Target, an N-acetyltransferase from Streptosporangiales: MELSVVDVPERSRYEVSADGTVIGFSAYHLIAEGVLALPHVEVESSFEGKGVASELMRRSLDQVRERGLKVVPICPFAQAFLERNPDYADLVHAG

Starting binder, a nanobody (VHH): ELQLVESGGGLVQAGGSLTVSCAASGDTSGIEGMGWSRQAPGKERELVAEIYKNGVTFYADTVKGRFTISRDNAKNTLYLQMNSLKPEDTAMYYCAALVMTPDDELEQHWGQGTQVTVSG

In silico complex, binder last:
């Protein structure tokens, strides 16, 4: 199973796909210039417990960094991920 | 069919305080957060504060320490307490709801606004 993560700006979310089928997403909401709130992460129940949400978050945050953006982690998963992964701590908006 | 109705705007002296309210009615399912934005004449609309369903808040730098956002979930009512008001806070204040739709899309719904005018 090969995962891909892409930005879908028309739906305001990063989507994770398995073998071409979307199986989860991380919604975002622009709250200031260059700052995205992360209110909701979801993965299909049949794919839970397989590291999909972590890979979605990792790859979406890599893209956030490449674009020079910052984030405010709202949902509990995003908050826990950023607390446990200091390589991404620099992306958290000081606010 | 979500409806947002703001109230509480008015004229206040610089240094004064004012509370604006926003009542949410109709289909309130799917609300992930609610917030206040403002627009002064000739300027772009800017986010002032937002509160999410889990209680996390965000404030623009221009209002930190002076404004407080809160929500009464039982009444579906959003509040913005504005203290130490300055003439530059003069604007139309809009309530907005951030809604996750059944189609898993994040949408923003707006009220009609309430005017806050700070003289001095």
């Amino acid at each position: 199973m090969e995962l891909s993560v892409v930005d879908v700006p028309e739906r305001s979310r990063y989507e994770v796909s398995a073998d071409g089928t979307v199986i989860g997403f991380s919604a975002y909401h622009l709250i200031a210039e260059g700052v995205l709130a992360l209110p909701h992460v979801e993965v299909e129940s049949s794919f839970e417990g397989k590291g999909v949400a972590s890979e979605l978050m990792r790859r979406s945050l890599d893209q956030v960094r490449e674009r020079g953006l910052k984030v405010v982690p709202i949902c509990p998963f995003a908050q826990a991920f950023l607390e446990r992964n200091p390589d991404y701590a620099d992306l958290v908006h000081a606010g | 069919e979500l409806q947002l109705v703001e109230s509480g705007g008015g004229l206040v002296q610089a240094g004064g305080s004012l509370t604006v309210s926003c009542a949410a009615s109709g289909d309130t399912s799917g609300i992930e957060g609610m917030g206040w934005s403002r627009q002064a004449p000739g300027k772009e609309r800017e986010l002032v504060a937002e509160i999410y369903k889990n209680g996390v808040t965000f404030y623009a730098d221009t209002v930190k320490g002076r404004f407080t956002i809160s929500r009464d979930n039982a009444k579906n009512t959003l509040y913005l307490q504005m203290n130490s008001l300055k003439p530059e806070d003069t604007a139309m204040y809009y309530c907005a709801a951030l809604v996750m739709t059944p189609d898993d899309e994040l949408e923003q719904h707006w009220g009609q606004g309430t005017q806050v005018t700070v003289s001095g």

The site spanned target strands bearing R13, F25, H29, I31, H40 and E42, together with loop residues including R11, P39 and I74. The nanobody's CDR2 lay against target H29, I31, A37 and I74, while CDR3 reached R11, R13, F25, H29 and H40. Framework residues L47 and K64 touched target I31 and G95, respectively. Residues are numbered sequentially along each chain, not by an antibody scheme.

All structures and outcomes here were computed, and they remain unverified predictions. Each mutant was made from, and compared with, the best design so far, called the template.

## Mutant 1: Y52M

Y52M replaced a CDR2 tyrosine that rested against target A37 and I74. Predicted binding deteriorated sharply, and the starting design remained the template. The mutant could not be placed reliably on the target, so its contacts were unknown. A flexible methionine may have been a poor substitute for the rigid phenol ring.

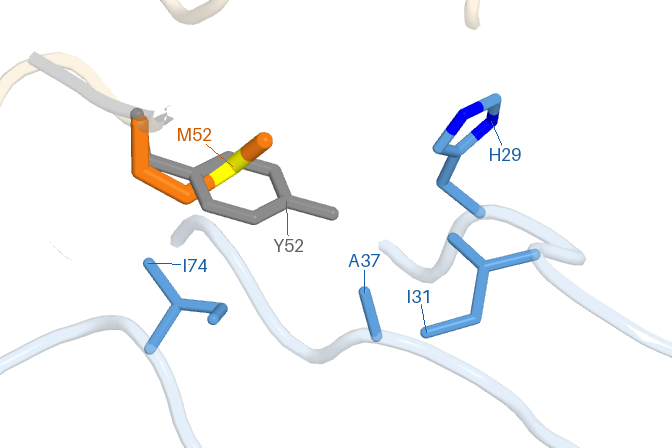
Y52M overlaid on the template's pose, with the old side chain gray, the new one orange, and target H29, I31, A37 and I74 blue. Only one of the repeated predictions is pictured each time, with dashes for its possible hydrogen bonds; the text follows the consensus of the predictions, so the two can differ.

## Mutant 2: N54S

N54S shortened a CDR2 asparagine that hydrogen-bonded to the backbone of target I74. The mutation badly hurt modelled binding and was dropped. No dependable binding geometry emerged, but serine was perhaps too short to reach the same backbone.

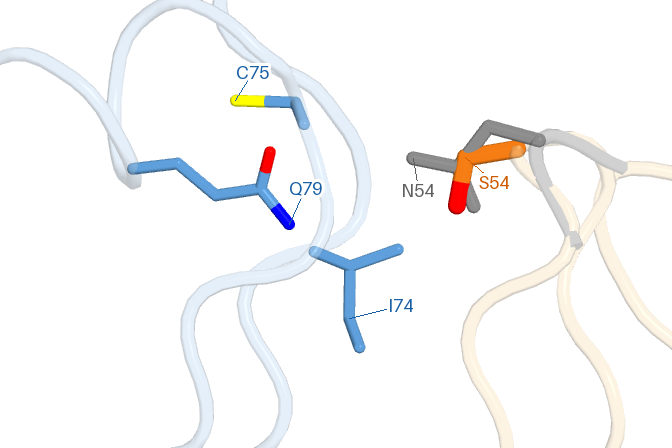
N54S overlaid on the template's pose, near target I74, C75 and Q79.

## Mutant 3: E32K

E32K reversed the charge of a CDR1 residue that only grazed target P39 and H40. The nanobody was predicted to bind about as strongly as before, and the mutation was not kept. K32 hydrogen-bonded to and lay against target H40, while binder L98 and E105 gained packing on target P39 and R11, respectively. These added contacts brought no evident advantage.

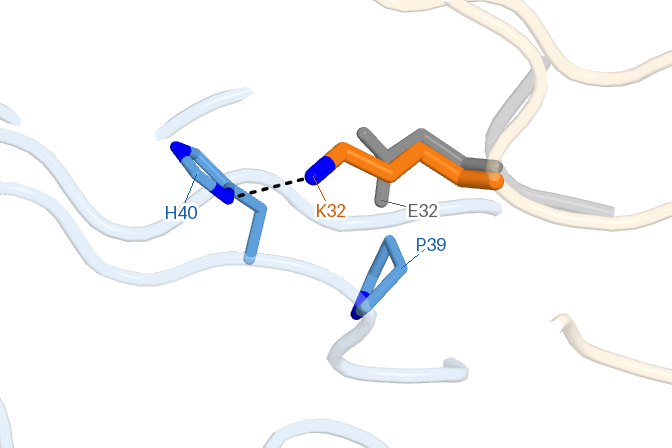
E32K beside target P39 and H40.

## Mutant 4: E105T

E105T replaced a CDR3 glutamate that formed a salt bridge with target R11. Computed binding surpassed that of the template, and the mutation was carried forward. T105 both hydrogen-bonded to and packed against R11, and binder Y52 gained contact with target P39. A compact, branched residue probably fitted against the arginine better than the long glutamate had.

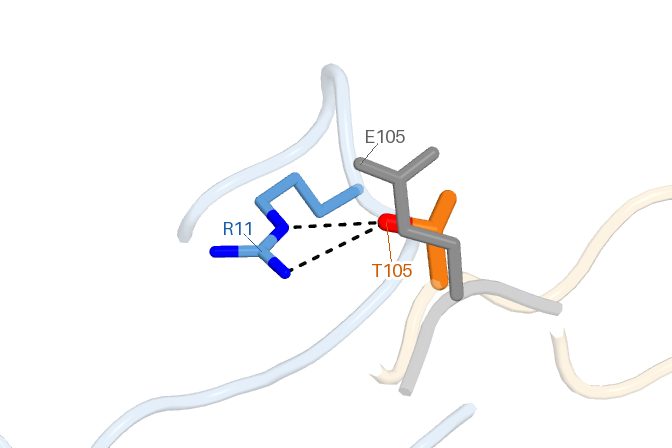
E105T beside target R11.

## Mutant 5: Y52F

Y52F removed the hydroxyl from the tyrosine, which now lay against target P39 and I74. The predicted interaction suffered greatly, so tyrosine stayed. F52 still touched both residues, as well as target A37, and the contacts therefore did not explain the loss. The hydroxyl seemed to matter, although no hydrogen-bond partner was identified for it.

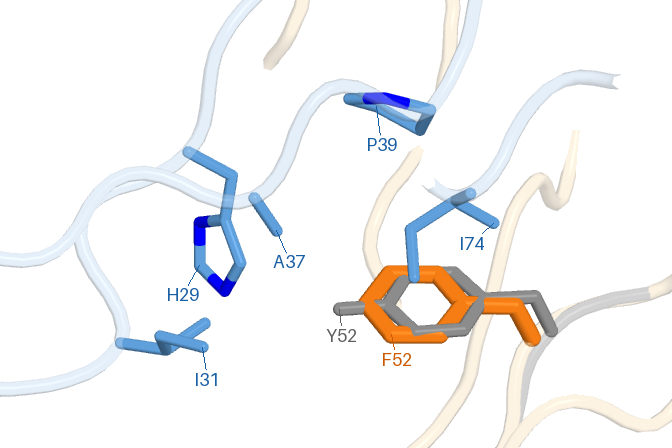
Y52F among target H29, I31, A37, P39 and I74.

## Mutant 6: F58I

F58I exchanged a CDR2 ring that contacted target I31 and V72 for a branched aliphatic side chain. Predicted binding improved, and F58I joined E105T in the template. I58 touched only target I31. Since the gain came despite a lost contact, the smaller side chain may simply have fitted this hydrophobic patch more comfortably.

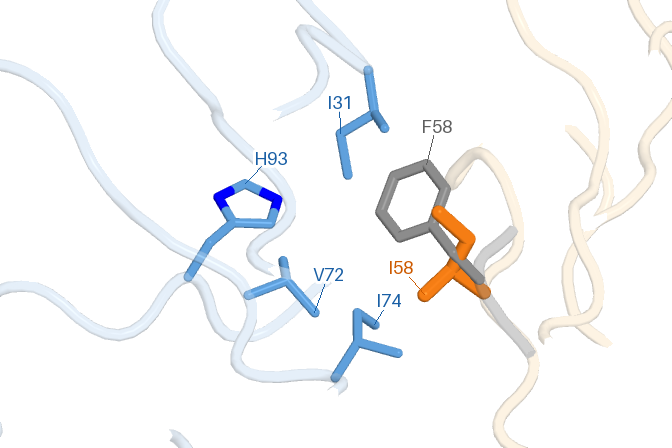
F58I near target I31, V72, I74 and H93.

## Mutant 7: D104K

D104K reversed the charge of a CDR3 aspartate that made a backbone hydrogen bond to target R13, rested on F25 and lay close to E42. The mutation helped modelled binding and entered the template. K104 preserved the R13 and F25 contacts and formed a salt bridge with target E42. Turning repulsion between like charges into attraction was the likely source of the gain.

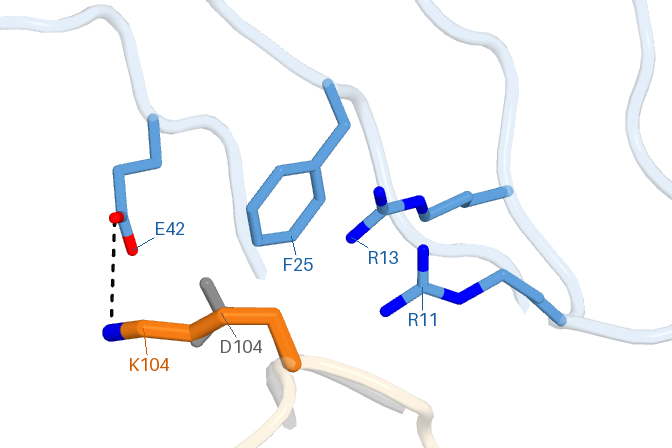
D104K with target R11, R13, F25 and E42.

## Mutant 8: Y52T

Y52T put a small hydroxyl-bearing residue in place of the tyrosine covering target P39 and I74. This mutant was expected to bind far more weakly and was set aside. Its position on the target was uncertain. A hydroxyl alone was apparently insufficient without the ring's reach and surface.

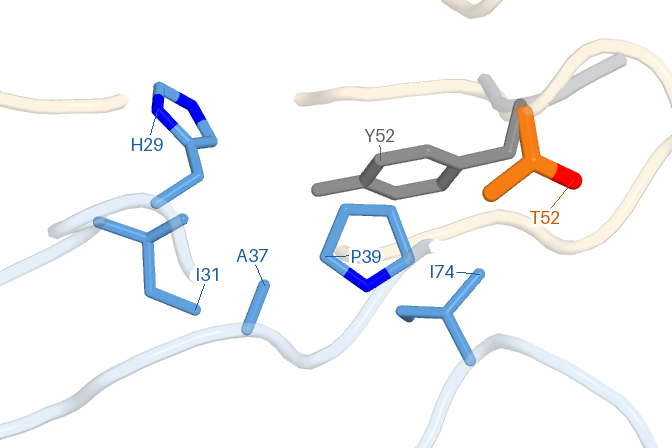
Y52T overlaid on the template's pose, among target H29, I31, A37, P39 and I74.

## Mutant 9: T105V

T105V swapped hydroxyl for methyl in the threonine that hydrogen-bonded to and leaned on target R11. Computed binding resembled that of the template, which kept threonine. V105 lost the hydrogen bond but preserved the packing, suggesting that shape mattered more than polarity at this position.

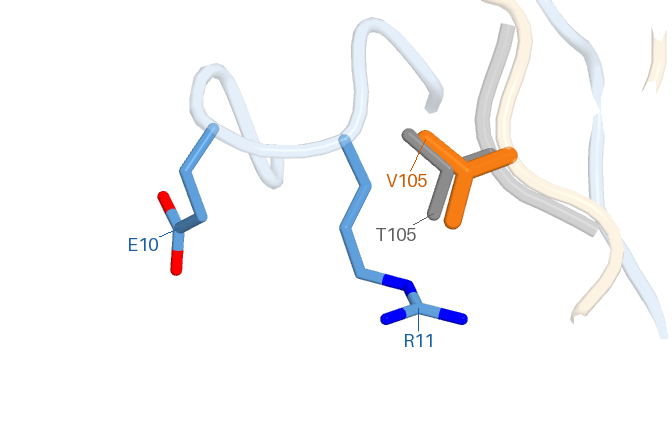
T105V beside target E10 and R11.

## Mutant 10: L106F

L106F enlarged a CDR3 leucine that lightly brushed target R11, S12, A27, Y28, H29 and P39. The modelled interaction suffered, and leucine was retained. F106 pressed against target A27, P39 and H40, and binder Q108 gained contact with target H29. The added contacts did not account for the decline, though the ring may have crowded a space better suited to leucine.

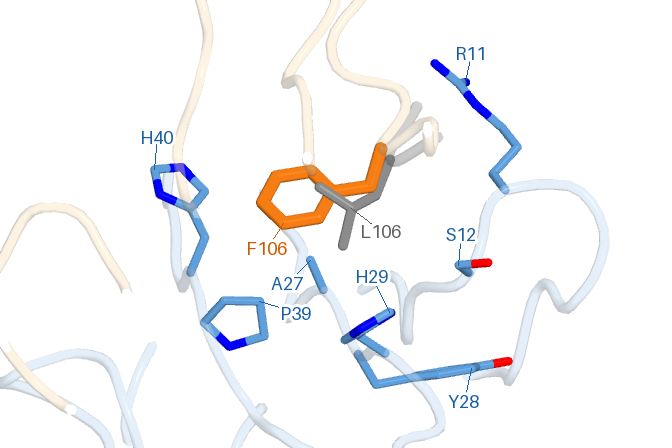
L106F among target R11, S12, A27, Y28, H29, P39 and H40.

## Mutant 11: Y52I

Y52I substituted a branched hydrophobic residue for the tyrosine lying on target P39 and I74. Predicted binding deteriorated severely, leaving the template unchanged. No trustworthy complex was obtained. Together with methionine, phenylalanine and threonine, isoleucine suggested that this position needed both the ring and its hydroxyl.

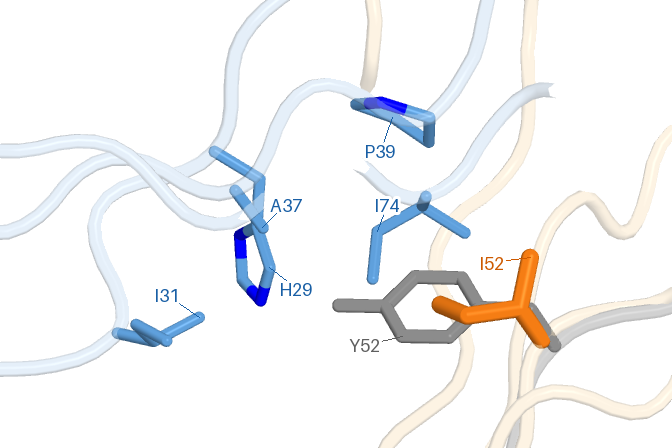
Y52I overlaid on the template's pose, among target H29, I31, A37, P39 and I74.

## Mutant 12: T105I

T105I introduced a larger, nonpolar side chain where threonine packed against and hydrogen-bonded to target R11. The mutation neither helped nor hurt predicted binding and was not adopted. I105 still lay against R11 without the hydrogen bond, and binder D103 also lost its backbone bond to that arginine. Packing by a β-branched residue again appeared to be enough.

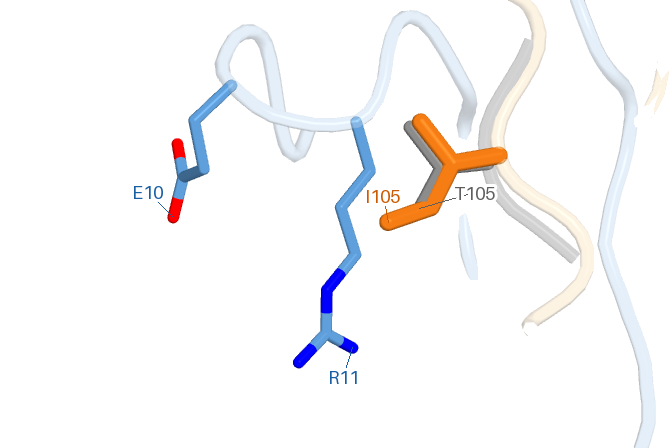
T105I beside target E10 and R11.

## Mutant 13: N54W

N54W placed a bulky indole where asparagine bonded to the backbone of target I74. The nanobody was predicted to bind more weakly, so asparagine stayed. W54 lost the hydrogen bond and spread across target P39, I74, C75 and P76. Binder K104 gained packing on target E42, while binder T105 lost its packing on R11. The broader surface probably compensated only partly for the missing bond.

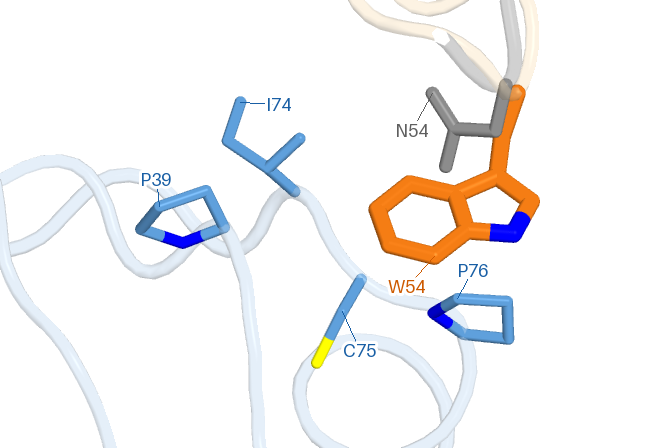
N54W with target P39, I74, C75 and P76.

## Mutant 14: K104N

K104N removed the charge from the residue that paired with target E42 and also contacted R13 and F25. Modelled binding trailed that of the template, and lysine was retained. N104 kept the backbone bond to R13 and the contact with F25, but had no salt bridge. Lysine had thus outranked both an acidic and a neutral residue, implying that its positive charge contributed beyond merely relieving repulsion.

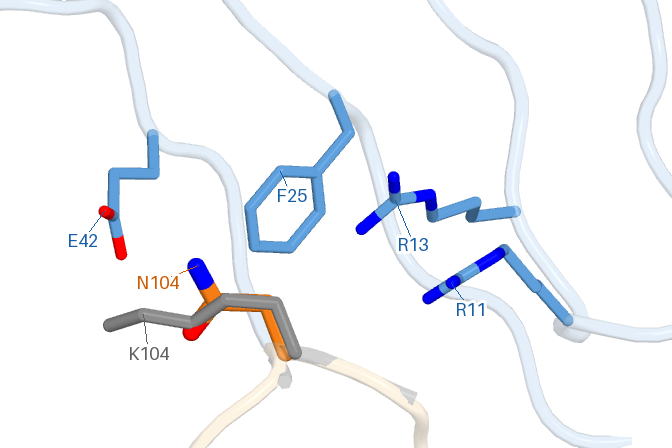
K104N with target R11, R13, F25 and E42.

## Mutant 15: N54D

N54D converted the amide bonded to the backbone of target I74 into a carboxylate of similar size. The computed interaction suffered heavily, and the mutation was discarded. D54 made only faint contact with I74. Asparagine probably donated its hydrogen bond to a backbone carbonyl, which a charged aspartate side chain could not do and might instead repel.

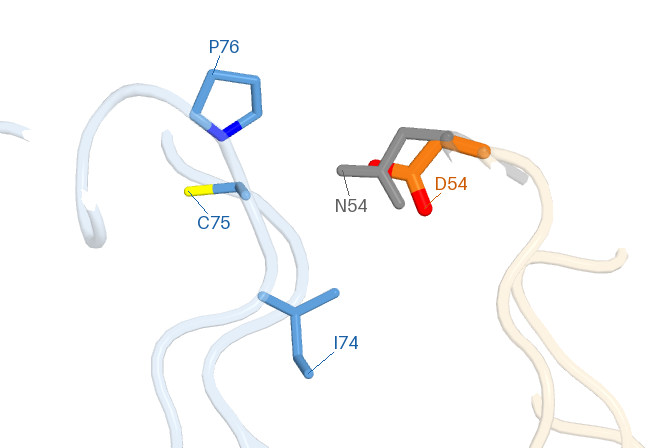
N54D near target I74, C75 and P76.

## Mutant 16: M100I

M100I replaced a CDR3 methionine that lay against target F25 and H40. Predicted binding deteriorated greatly, and the template stood. I100 kept contact with H40 but not F25, while binder L106 gained contact with target H29. The long, unbranched methionine probably spanned F25 and H40 in a way that isoleucine could not.

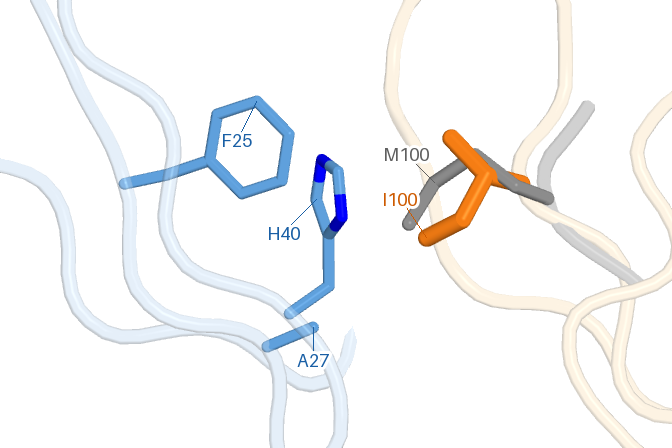
M100I with target F25, A27 and H40.

## The final design and the target's preferences

The best design was F58I/D104K/E105T. It was predicted to bind far better than the starting nanobody, and its interface was modelled with confidence.

Final sequence: ELQLVESGGGLVQAGGSLTVSCAASGDTSGIEGMGWSRQAPGKERELVAEIYKNGVTIYADTVKGRFTISRDNAKNTLYLQMNSLKPEDTAMYYCAALVMTPDKTLEQHWGQGTQVTVSG

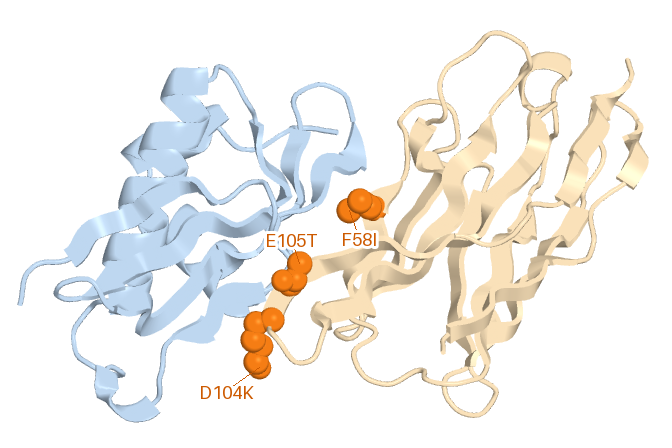
The whole final complex, with the target pale blue, the binder pale orange and the F58I/D104K/E105T side chains as orange spheres.

The predictions favored a binder anchored by tyrosine at 52 against target P39 and I74, asparagine at 54 bonded to the I74 backbone, and methionine at 100 across target F25 and H40. Every replacement tried at these positions lowered predicted binding, even the conservative Y52F and N54D. Binder L47, E50, V56, L98 and D103 also contacted the target, but their preferences went untested.

Around these anchors, the predictions favored isoleucine over phenylalanine at 58 beside target I31, a positive side chain at 104 facing target E42, and a β-branched residue at 105 against target R11, where threonine, valine and isoleucine served about equally. They argued against acidic residues at binder positions 54, 104 and 105, and against bulky rings at 54 and 106. On this surface, side chains of matching shape and charge fared better in the model than those that merely added contacts.